A phenylalanine on a loop, with a tryptophan and a proline nearby, marks the site that this nanobody addresses on DNA polymerase III subunit chi from Neisseriales. Every structure here is computed, and every effect on binding is a verdict drawn from a model's rating of the predicted interface, with nothing measured.

Target sequence: MTQIDFYHHVADPAGFACRLAATVIRHGERLTVLLADEAALAGFDTRLWSFPPQGFVPHVRLDDPLAAETPVLLTTALPATPVTGVLLNLSLGEPANFTAYPRILEIVGEDDAQLARARDVARAYKRAGLDTTYHDMAGR

Starting nanobody: QLQLVESGGGLVQAGGSLRLSCTASGSADYMGWFRQGPGKEREFVAYILVSSGSAYYADSVKGRFTISRDNAKNTLYLQMNSLKSEDTAVYYCAAVRKADDYILVWGKGTRVTVSS

Structure prediction before any mutation:
Amino acid sequence: MTQIDFYHHVADPAGFACRLAATVIRHGERLTVLLADEAALAGFDTRLWSFPPQGFVPHVRLDDPLAAETPVLLTTALPATPVTGVLLNLSLGEPANFTAYPRILEIVGEDDAQLARARDVARAYKRAGLDTTYHDMAGR
Amino acid sequence: QLQLVESGGGLVQAGGSLRLSCTASGSADYMGWFRQGPGKEREFVAYILVSSGSAYYADSVKGRFTISRDNAKNTLYLQMNSLKSEDTAVYYCAAVRKADDYILVWGKGTRVTVSS
Repeated sequence: MTQIDFYHHVADPAGFACRLAATVIRHGERLTVLLADEAALAGFDTRLWSFPPQGFVPHVRLDDPLAAETPVLLTTALPATPVTGVLLNLSLGEPANFTAYPRILEIVGEDDAQLARARDVARAYKRAGLDTTYHDMAGR
Repeated sequence: QLQLVESGGGLVQAGGSLRLSCTASGSADYMGWFRQGPGKEREFVAYILVSSGSAYYADSVKGRFTISRDNAKNTLYLQMNSLKSEDTAVYYCAAVRKADDYILVWGKGTRVTVSS
């Protein structure tokens, strides 16, 4: 059964996403990051090389020849055959075929648009019968 | 504790070449080069996976820079060709062990200045 984790009240969603990536690989997991578009992917790619300042998070695009050897993979579109490991959803809606993933991470910033998006995504997970765990990140 | 010592920096004309070296006191799983230009944030240049020798490059240096490693000397290299003024930076060798939770160990850096 797919596990859904929402991290909400996040002041800096991009920075928090980088910290989550570092945490996931530290626990020996692979991570796929789904971004909304190519501009968002380019921005996250750049940020992840310099943040967190205490970590080195190796990452490439999902279609890169090095993908099989790389713990963090970036994409704007999920393949028909689900990738293994944890999925971090930084796109605009729920991921395609999301019940095929063992764990999905969601980040909710503080503005109204992000709150509205989060409610829509959470509704899609609930319609699929998935339980969601919420993590309050205020002051973090 | 893992220590990294860089060398090979200097002043070079645009279009020229330099080879940077980084000697490591112990083993690592990933090794790489980062750089920080004047008034800029640190940026990624290239890394190598020590076990396979597979290398990955930032787009800004692809085709111009080559990362390599000499296992016998425990030394990482960065061959920089076709240098541009925007390559001016302090270059840092970095290494990480998976057992150390992917925490970077940095060298002290070596300065590269590319004059036009």

Numbering runs sequentially along each chain and follows no antibody scheme. At the start, binder Tyr30, Phe34, Tyr47, Val96 and Leu104 surround that phenylalanine, target Phe56. Binder Phe44, Tyr47 and Tyr56 meet target Trp49, while binder Ser52 and Ser54 hydrogen-bond to target Glu69. Each candidate is made from, and compared with, the best design so far, called the incumbent.

Problem: How does the starting design respond to Tyr47His/Asp101Gln?

Solution: It ranks lower. Binder His47 keeps target Trp49 and Phe56 but misses Pro58, and Gln101 only grazes target Arg26, where the aspartate rested. Binder Ser52 also loses its hydrogen bond. The smaller ring or the missing negative charge beside an arginine could be responsible.

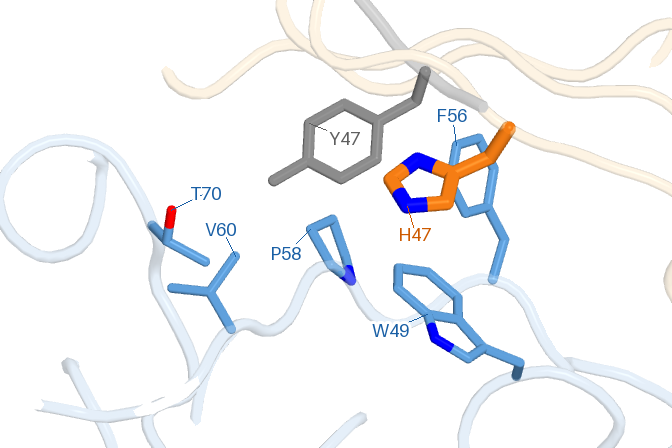
Tyr47His is shown with the old side chain gray, the new one orange, and target residues including Trp49, Phe56 and Pro58 blue. Throughout, dashed lines are the polar contacts of just the one model drawn; the text goes by what most predictions agree on, which may be fewer bonds.

Problem: What does Ser52Asp do?

Solution: It brings a predicted loss. The binder's serine hydrogen-bonds to target Glu69, whereas aspartate finds no lasting partner. Repulsion between neighboring carboxylates is a likely reason.

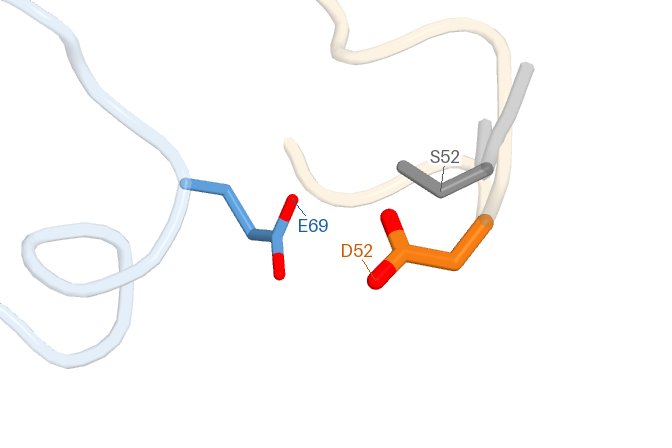
Ser52Asp appears beside target Glu69.

Problem: Where does a candidate with Tyr47Thr rank?

Solution: Far lower. Binder Tyr47 lies against target Trp49, Phe56 and Pro58, but with threonine the complex cannot be placed reliably, so no new contacts can be read. A short, branched side chain probably cannot replace a broad ring on this hydrophobic patch.

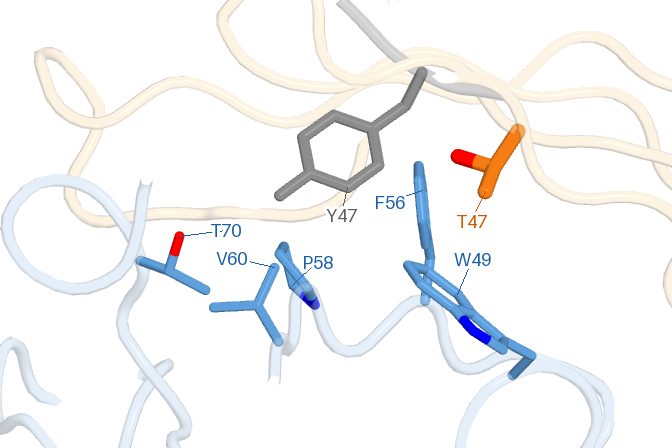
Tyr47Thr is drawn with target Trp49, Phe56 and Pro58.

Problem: What follows from Tyr56Ser/Val96Trp?

Solution: The pair is a predicted loss. Binder Tyr56 covers target Trp49, Val60 and Leu66, while serine merely brushes the latter two. Binder Trp96 keeps target Phe56 and adds Pro58, but Ser52 loses its bond to target Glu69. The extra packing may not repay what is surrendered.

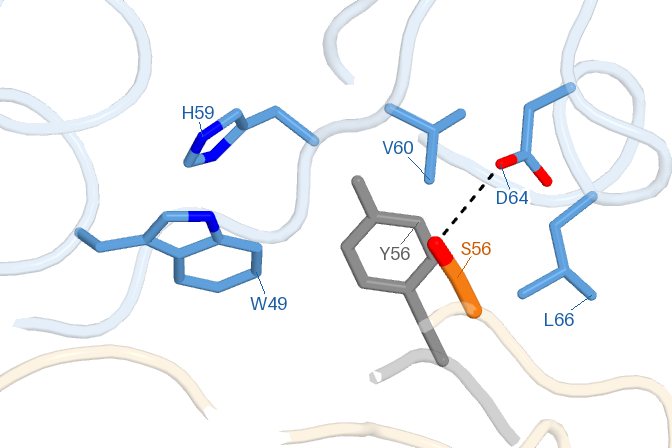
Tyr56Ser is seen near target Trp49, Val60 and Leu66.

Problem: How does Tyr30Val/Tyr102Val compare with the incumbent?

Solution: This candidate ranks lower. Binder Val30 retains target Phe56 but not Pro58. Binder Tyr102 touches target Ile25 and Pro58 and pairs backbone to backbone with Phe56, whereas Val102 meets only target Arg26. The valines seem too short to span the same surface, though neither is tested alone.

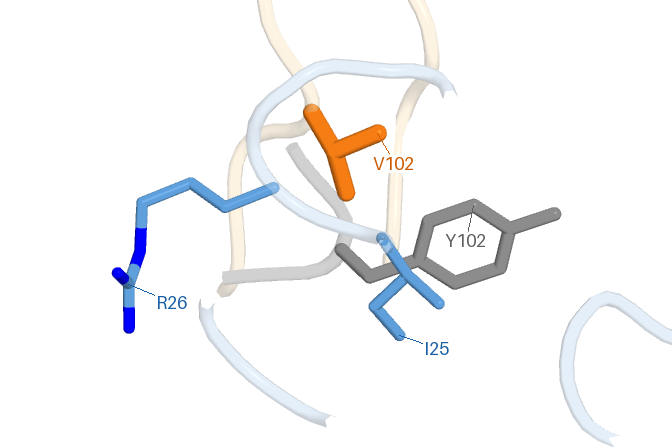
Tyr102Val is shown by target Ile25 and Arg26, with the old binder overlaid on the new pose.

Problem: What is the effect of Leu49His/Tyr56Phe?

Solution: A loss is predicted. Binder position 49 shifts from target Glu69 to Leu66, and the binder's new phenylalanine only skims target Val60, giving up the tyrosine's packing. Binder Tyr30 gains a hydrogen bond to target Thr70 as Ser52 loses its own. Either swap might unsettle this edge of the interface.

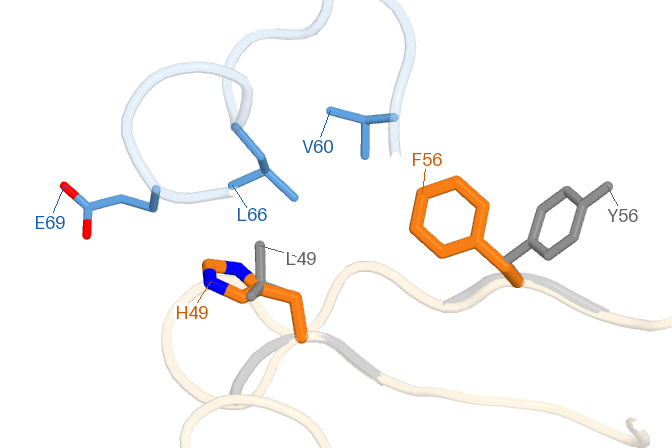
Tyr56Phe and Leu49His appear with target Val60, Leu66 and Glu69, the old binder superposed on the new pose.

Problem: How does Leu104His fare?

Solution: It ranks higher and becomes the incumbent. Like leucine, binder His104 rests on target Gly55 and Phe56 and bonds to the Gln54 backbone, but it also hydrogen-bonds to the Phe56 backbone. Binder Arg42 gains bonds to the backbone of target Trp49 and Gly55, although Ser52 releases target Glu69. A polar side chain plausibly suits this loop because it can satisfy exposed peptide groups.

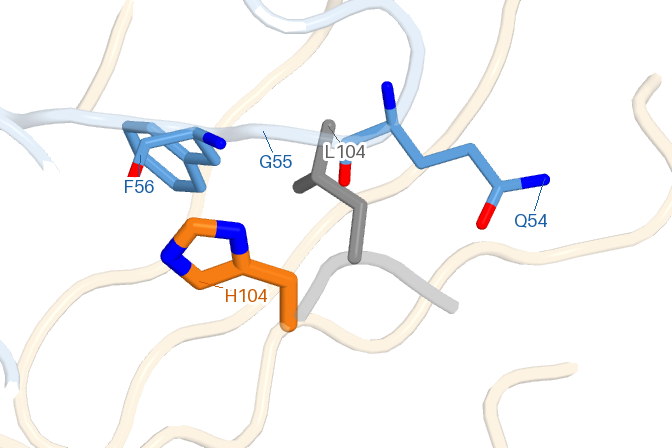
Leu104His sits beside target Gln54, Gly55 and Phe56.

Problem: With His104 carried forward, what does Tyr30Arg/Tyr56Ala do?

Solution: The predicted loss is large. In the incumbent, binder Tyr30 contacts target Phe56, Pro58 and Pro71 and bonds to the Glu69 backbone; arginine keeps only Pro58. Binder Ala56 leaves target Trp49 and hardly reaches Val60 or Leu66, and the new bonds of binder Arg42 disappear. Removing both rings probably uncovers too much hydrophobic surface.

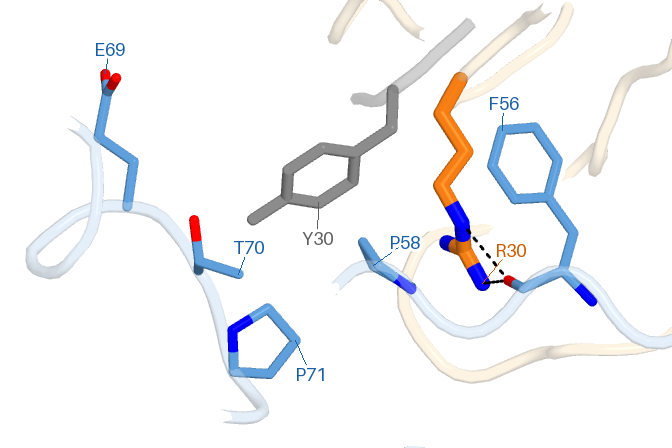
Tyr30Arg is pictured with target Phe56, Pro58, Glu69 and Pro71.

Problem: Where does Gly32Met/Tyr47Met land?

Solution: It ranks lower than the incumbent. Binder Met32 reaches target Phe56, which glycine scarcely meets, but Met47 holds only target Trp49, and binder Tyr30 comes away from target Phe56 and Pro58. Added bulk at position 32 may crowd its neighbors, or the missing ring at 47 may be enough.

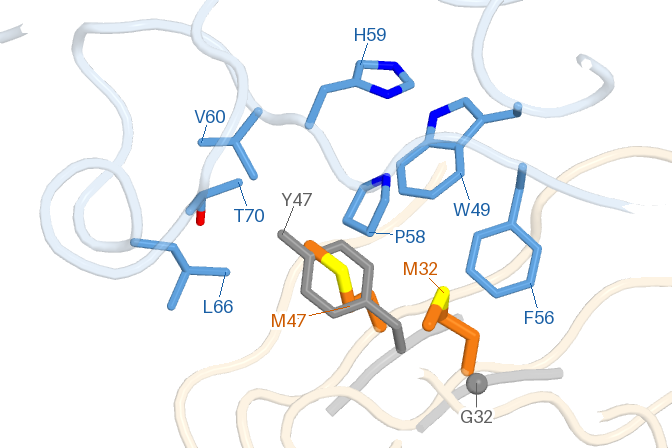
Tyr47Met and Gly32Met are shown near target Trp49, Phe56 and Pro58.

Problem: What comes of Ser54Thr/Ala94Gly?

Solution: The result is a predicted loss. Binder position 54 touches target Leu66 either way, while Gly94 gives up most of the alanine's contact with target Phe56. Binder Trp106 gains contact with that ring and Tyr30 loses it. The alanine's methyl may be useful filler, but the threonine cannot be cleared of blame.

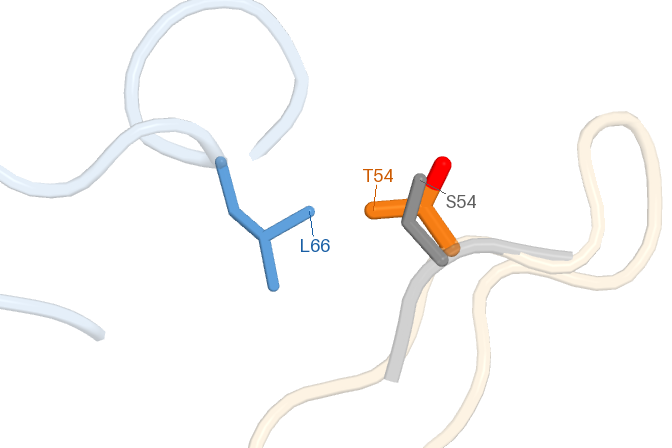
Ser54Thr lies next to target Leu66.

Problem: How does a candidate with Ala95Leu/His104Asn rank?

Solution: Higher, so both swaps enter the incumbent. Binder position 95 remains at the fringe of target Phe56. Binder Asn104 keeps the packing against target Gly55 and Phe56 and the bond to the Phe56 backbone, but drops the bond to Gln54. These contacts do not explain the gain, and neither swap can claim it alone.

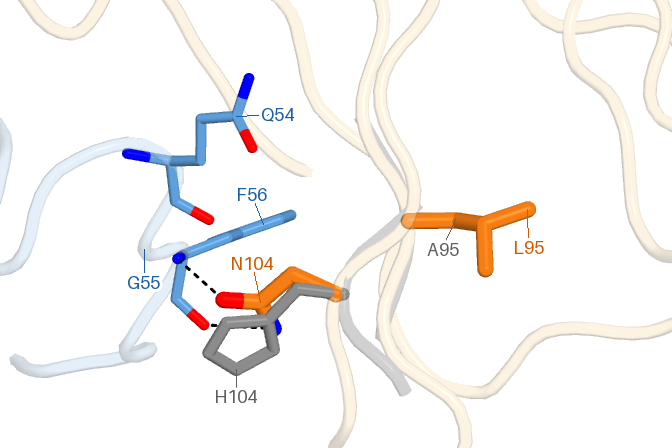
His104Asn and Ala95Leu are drawn with target Gln54, Gly55 and Phe56.

Problem: What happens with Tyr47Ile?

Solution: It produces a large predicted loss. Binder Ile47 still meets target Trp49 and Phe56 and even adds Pro58, so the local contacts do not account for the drop. Elsewhere, binder Asn104 loses its backbone partner as Arg42 finds one in target Pro53. A flat aromatic ring may fit here in a way that a branched chain cannot.

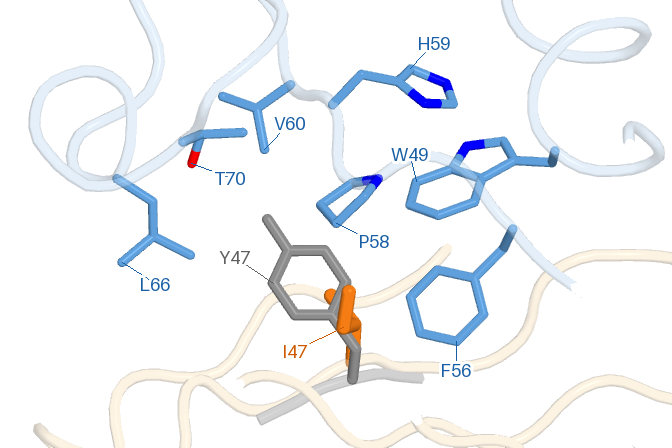
Tyr47Ile appears among target Trp49, Phe56 and Pro58.

Problem: What does Leu49Gly/Ser54Thr change?

Solution: The design ranks lower. Binder Leu49 leans on target Glu69, and glycine leaves no stable contact there. Binder Thr54 settles against target Leu66, which the serine only grazes in this incumbent. That addition apparently fails to make up for the leucine.

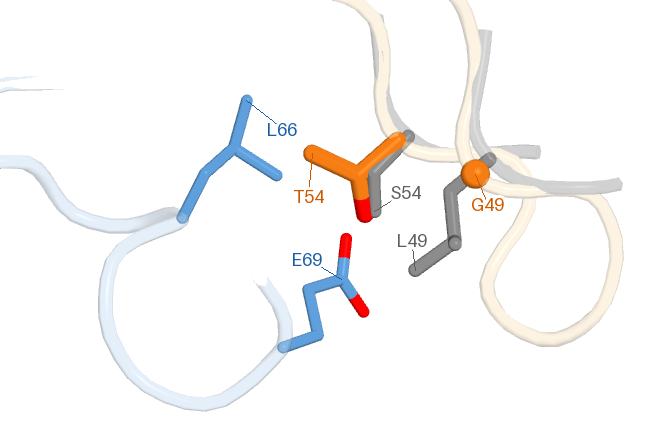
Ser54Thr and Leu49Gly are seen with target Leu66 and Glu69.

Problem: How does Tyr47Gln/Ser54Ile compare?

Solution: It ranks far lower. Binder Gln47 keeps target Phe56 but loses Trp49, whose backbone also loses its bond from binder Arg42. Binder Ile54 gains packing against target Leu66. Given the single swaps at position 47, removal of the tyrosine is the likelier cause.

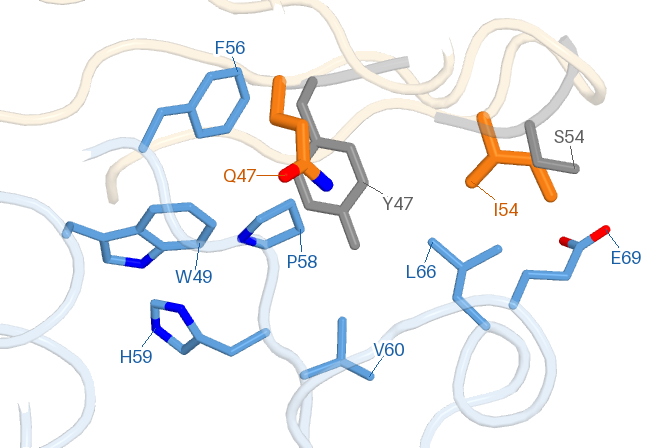
Tyr47Gln and Ser54Ile are shown with target Trp49, Phe56, Leu66 and Glu69.

Problem: What is the outcome of Leu49Ile/Lys98Tyr?

Solution: A predicted gain makes this candidate the incumbent. Binder Ile49 touches target Leu66 as well as Glu69. Binder Tyr98 lies against target Ile25 and Arg26, where lysine had no settled contact, and Val96 adds target Pro58. In exchange, binder Tyr102 leaves target Ile25 and Asn104 loses its packing. A neutral ring should suit an isoleucine and an arginine better than a positive charge does, but the swaps are not separated.

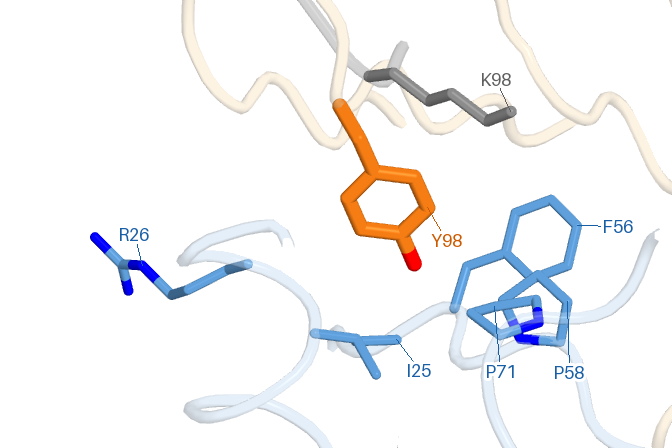
Lys98Tyr is pictured with target residues including Ile25 and Arg26.

Problem: With Ile49 and Tyr98 retained, how does Tyr30Phe/Leu95Ala fare?

Solution: It ranks about level, and the incumbent stays. Binder Phe30 preserves the packing against target Phe56, Pro58 and Pro71 without the bond to the Glu69 backbone, and binder position 95 remains marginal. Binder Tyr47 loses a bond to target Thr70, and Tyr98 leaves target Arg26. Unless the swaps offset each other, the ring at 30 seems to matter more than its hydroxyl.

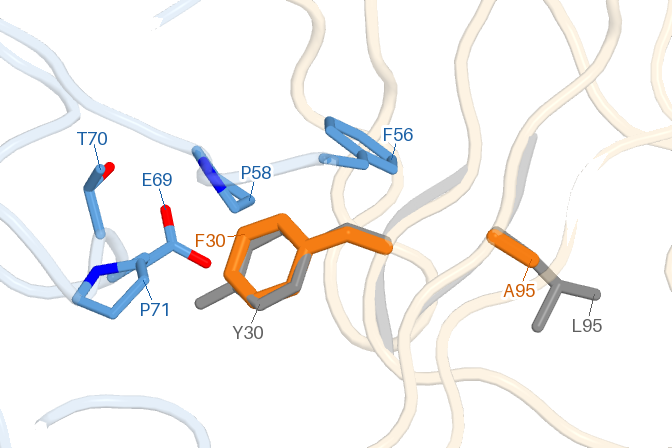
Tyr30Phe and Leu95Ala appear with target Phe56, Pro58, Glu69 and Pro71.

Problem: What does Ser52Asn bring?

Solution: Essentially no predicted change, so serine stays. Binder Asn52 hydrogen-bonds to target Glu69, as the serine does in this incumbent. Set beside the aspartate result, this suggests that the position tolerates small neutral donors better than an acid.

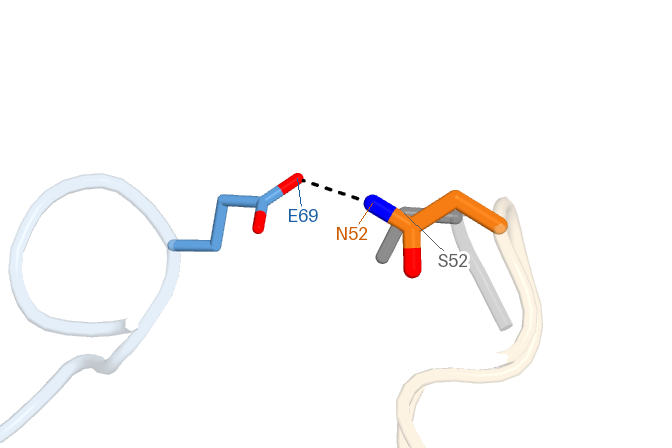
Ser52Asn is drawn next to target Glu69.

Problem: Where does Gly32Ile/Tyr47Met rank?

Solution: It falls below the incumbent. Binder Ile32 contacts target Phe56, while Met47 keeps target Trp49 and Pro58 but loses Phe56 and the bond to Thr70. Binder Tyr30 again parts from target Phe56. As with methionine at 32, the extra bulk does not appear to compensate for losing Tyr47.

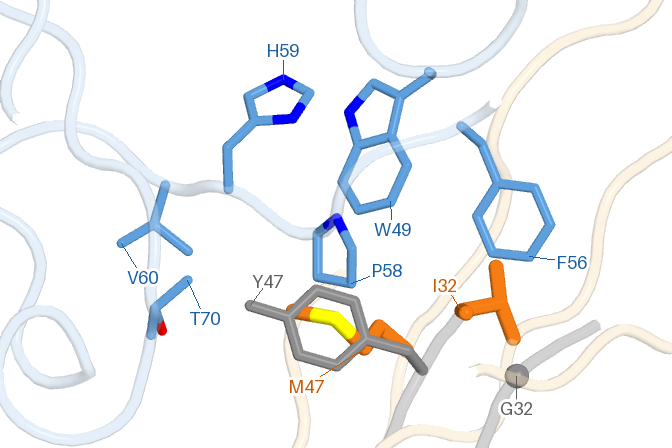
Tyr47Met and Gly32Ile are seen near target Trp49, Phe56, Pro58 and Thr70.

The best design overall carries Leu49Ile/Ala95Leu/Lys98Tyr/Leu104Asn. It ranks far higher than the start, and its interface is predicted with confidence.

Its sequence: QLQLVESGGGLVQAGGSLRLSCTASGSADYMGWFRQGPGKEREFVAYIIVSSGSAYYADSVKGRFTISRDNAKNTLYLQMNSLKSEDTAVYYCALVRYADDYINVWGKGTRVTVSS

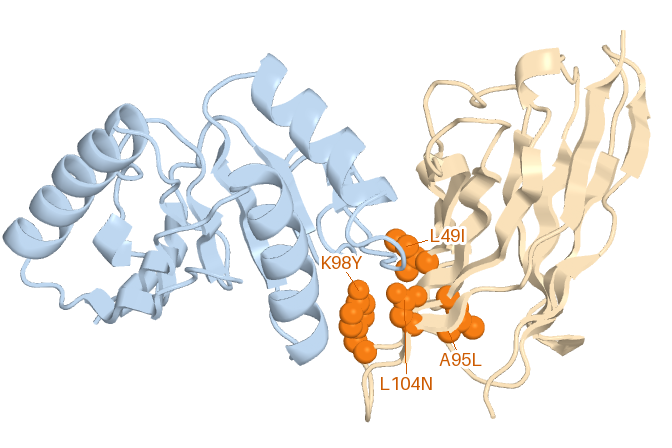
The whole final complex has the target in pale blue and the binder in pale orange, with side chains that differ from the start as orange spheres.

The predictions favor a binder that covers target Trp49, Phe56 and Pro58 with aromatic rings. Binder Tyr47 has the clearest support, since every candidate replacing it ranks lower, and far lower when threonine or isoleucine is the only swap. Paired swaps also point to tyrosine or phenylalanine at binder position 30, tyrosine at 56 over target Val60 and Leu66, and tyrosine at 102.

Around that core, the predictions favor histidine or asparagine at binder position 104, within hydrogen-bonding reach of the target loop's backbone, and serine or asparagine at 52, facing target Glu69. Binder Ile49 and Tyr98 are favored as a pair, extending contact toward target Leu66 on one side and Ile25 and Arg26 on the other.

They disfavor an acid at binder position 52 and small replacements for the interface tyrosines. Glycine at binder position 49 or 94, a branched residue at 54 and bulk at 32 also occur only in lower-ranked candidates, though always alongside another swap, so those warnings are less certain.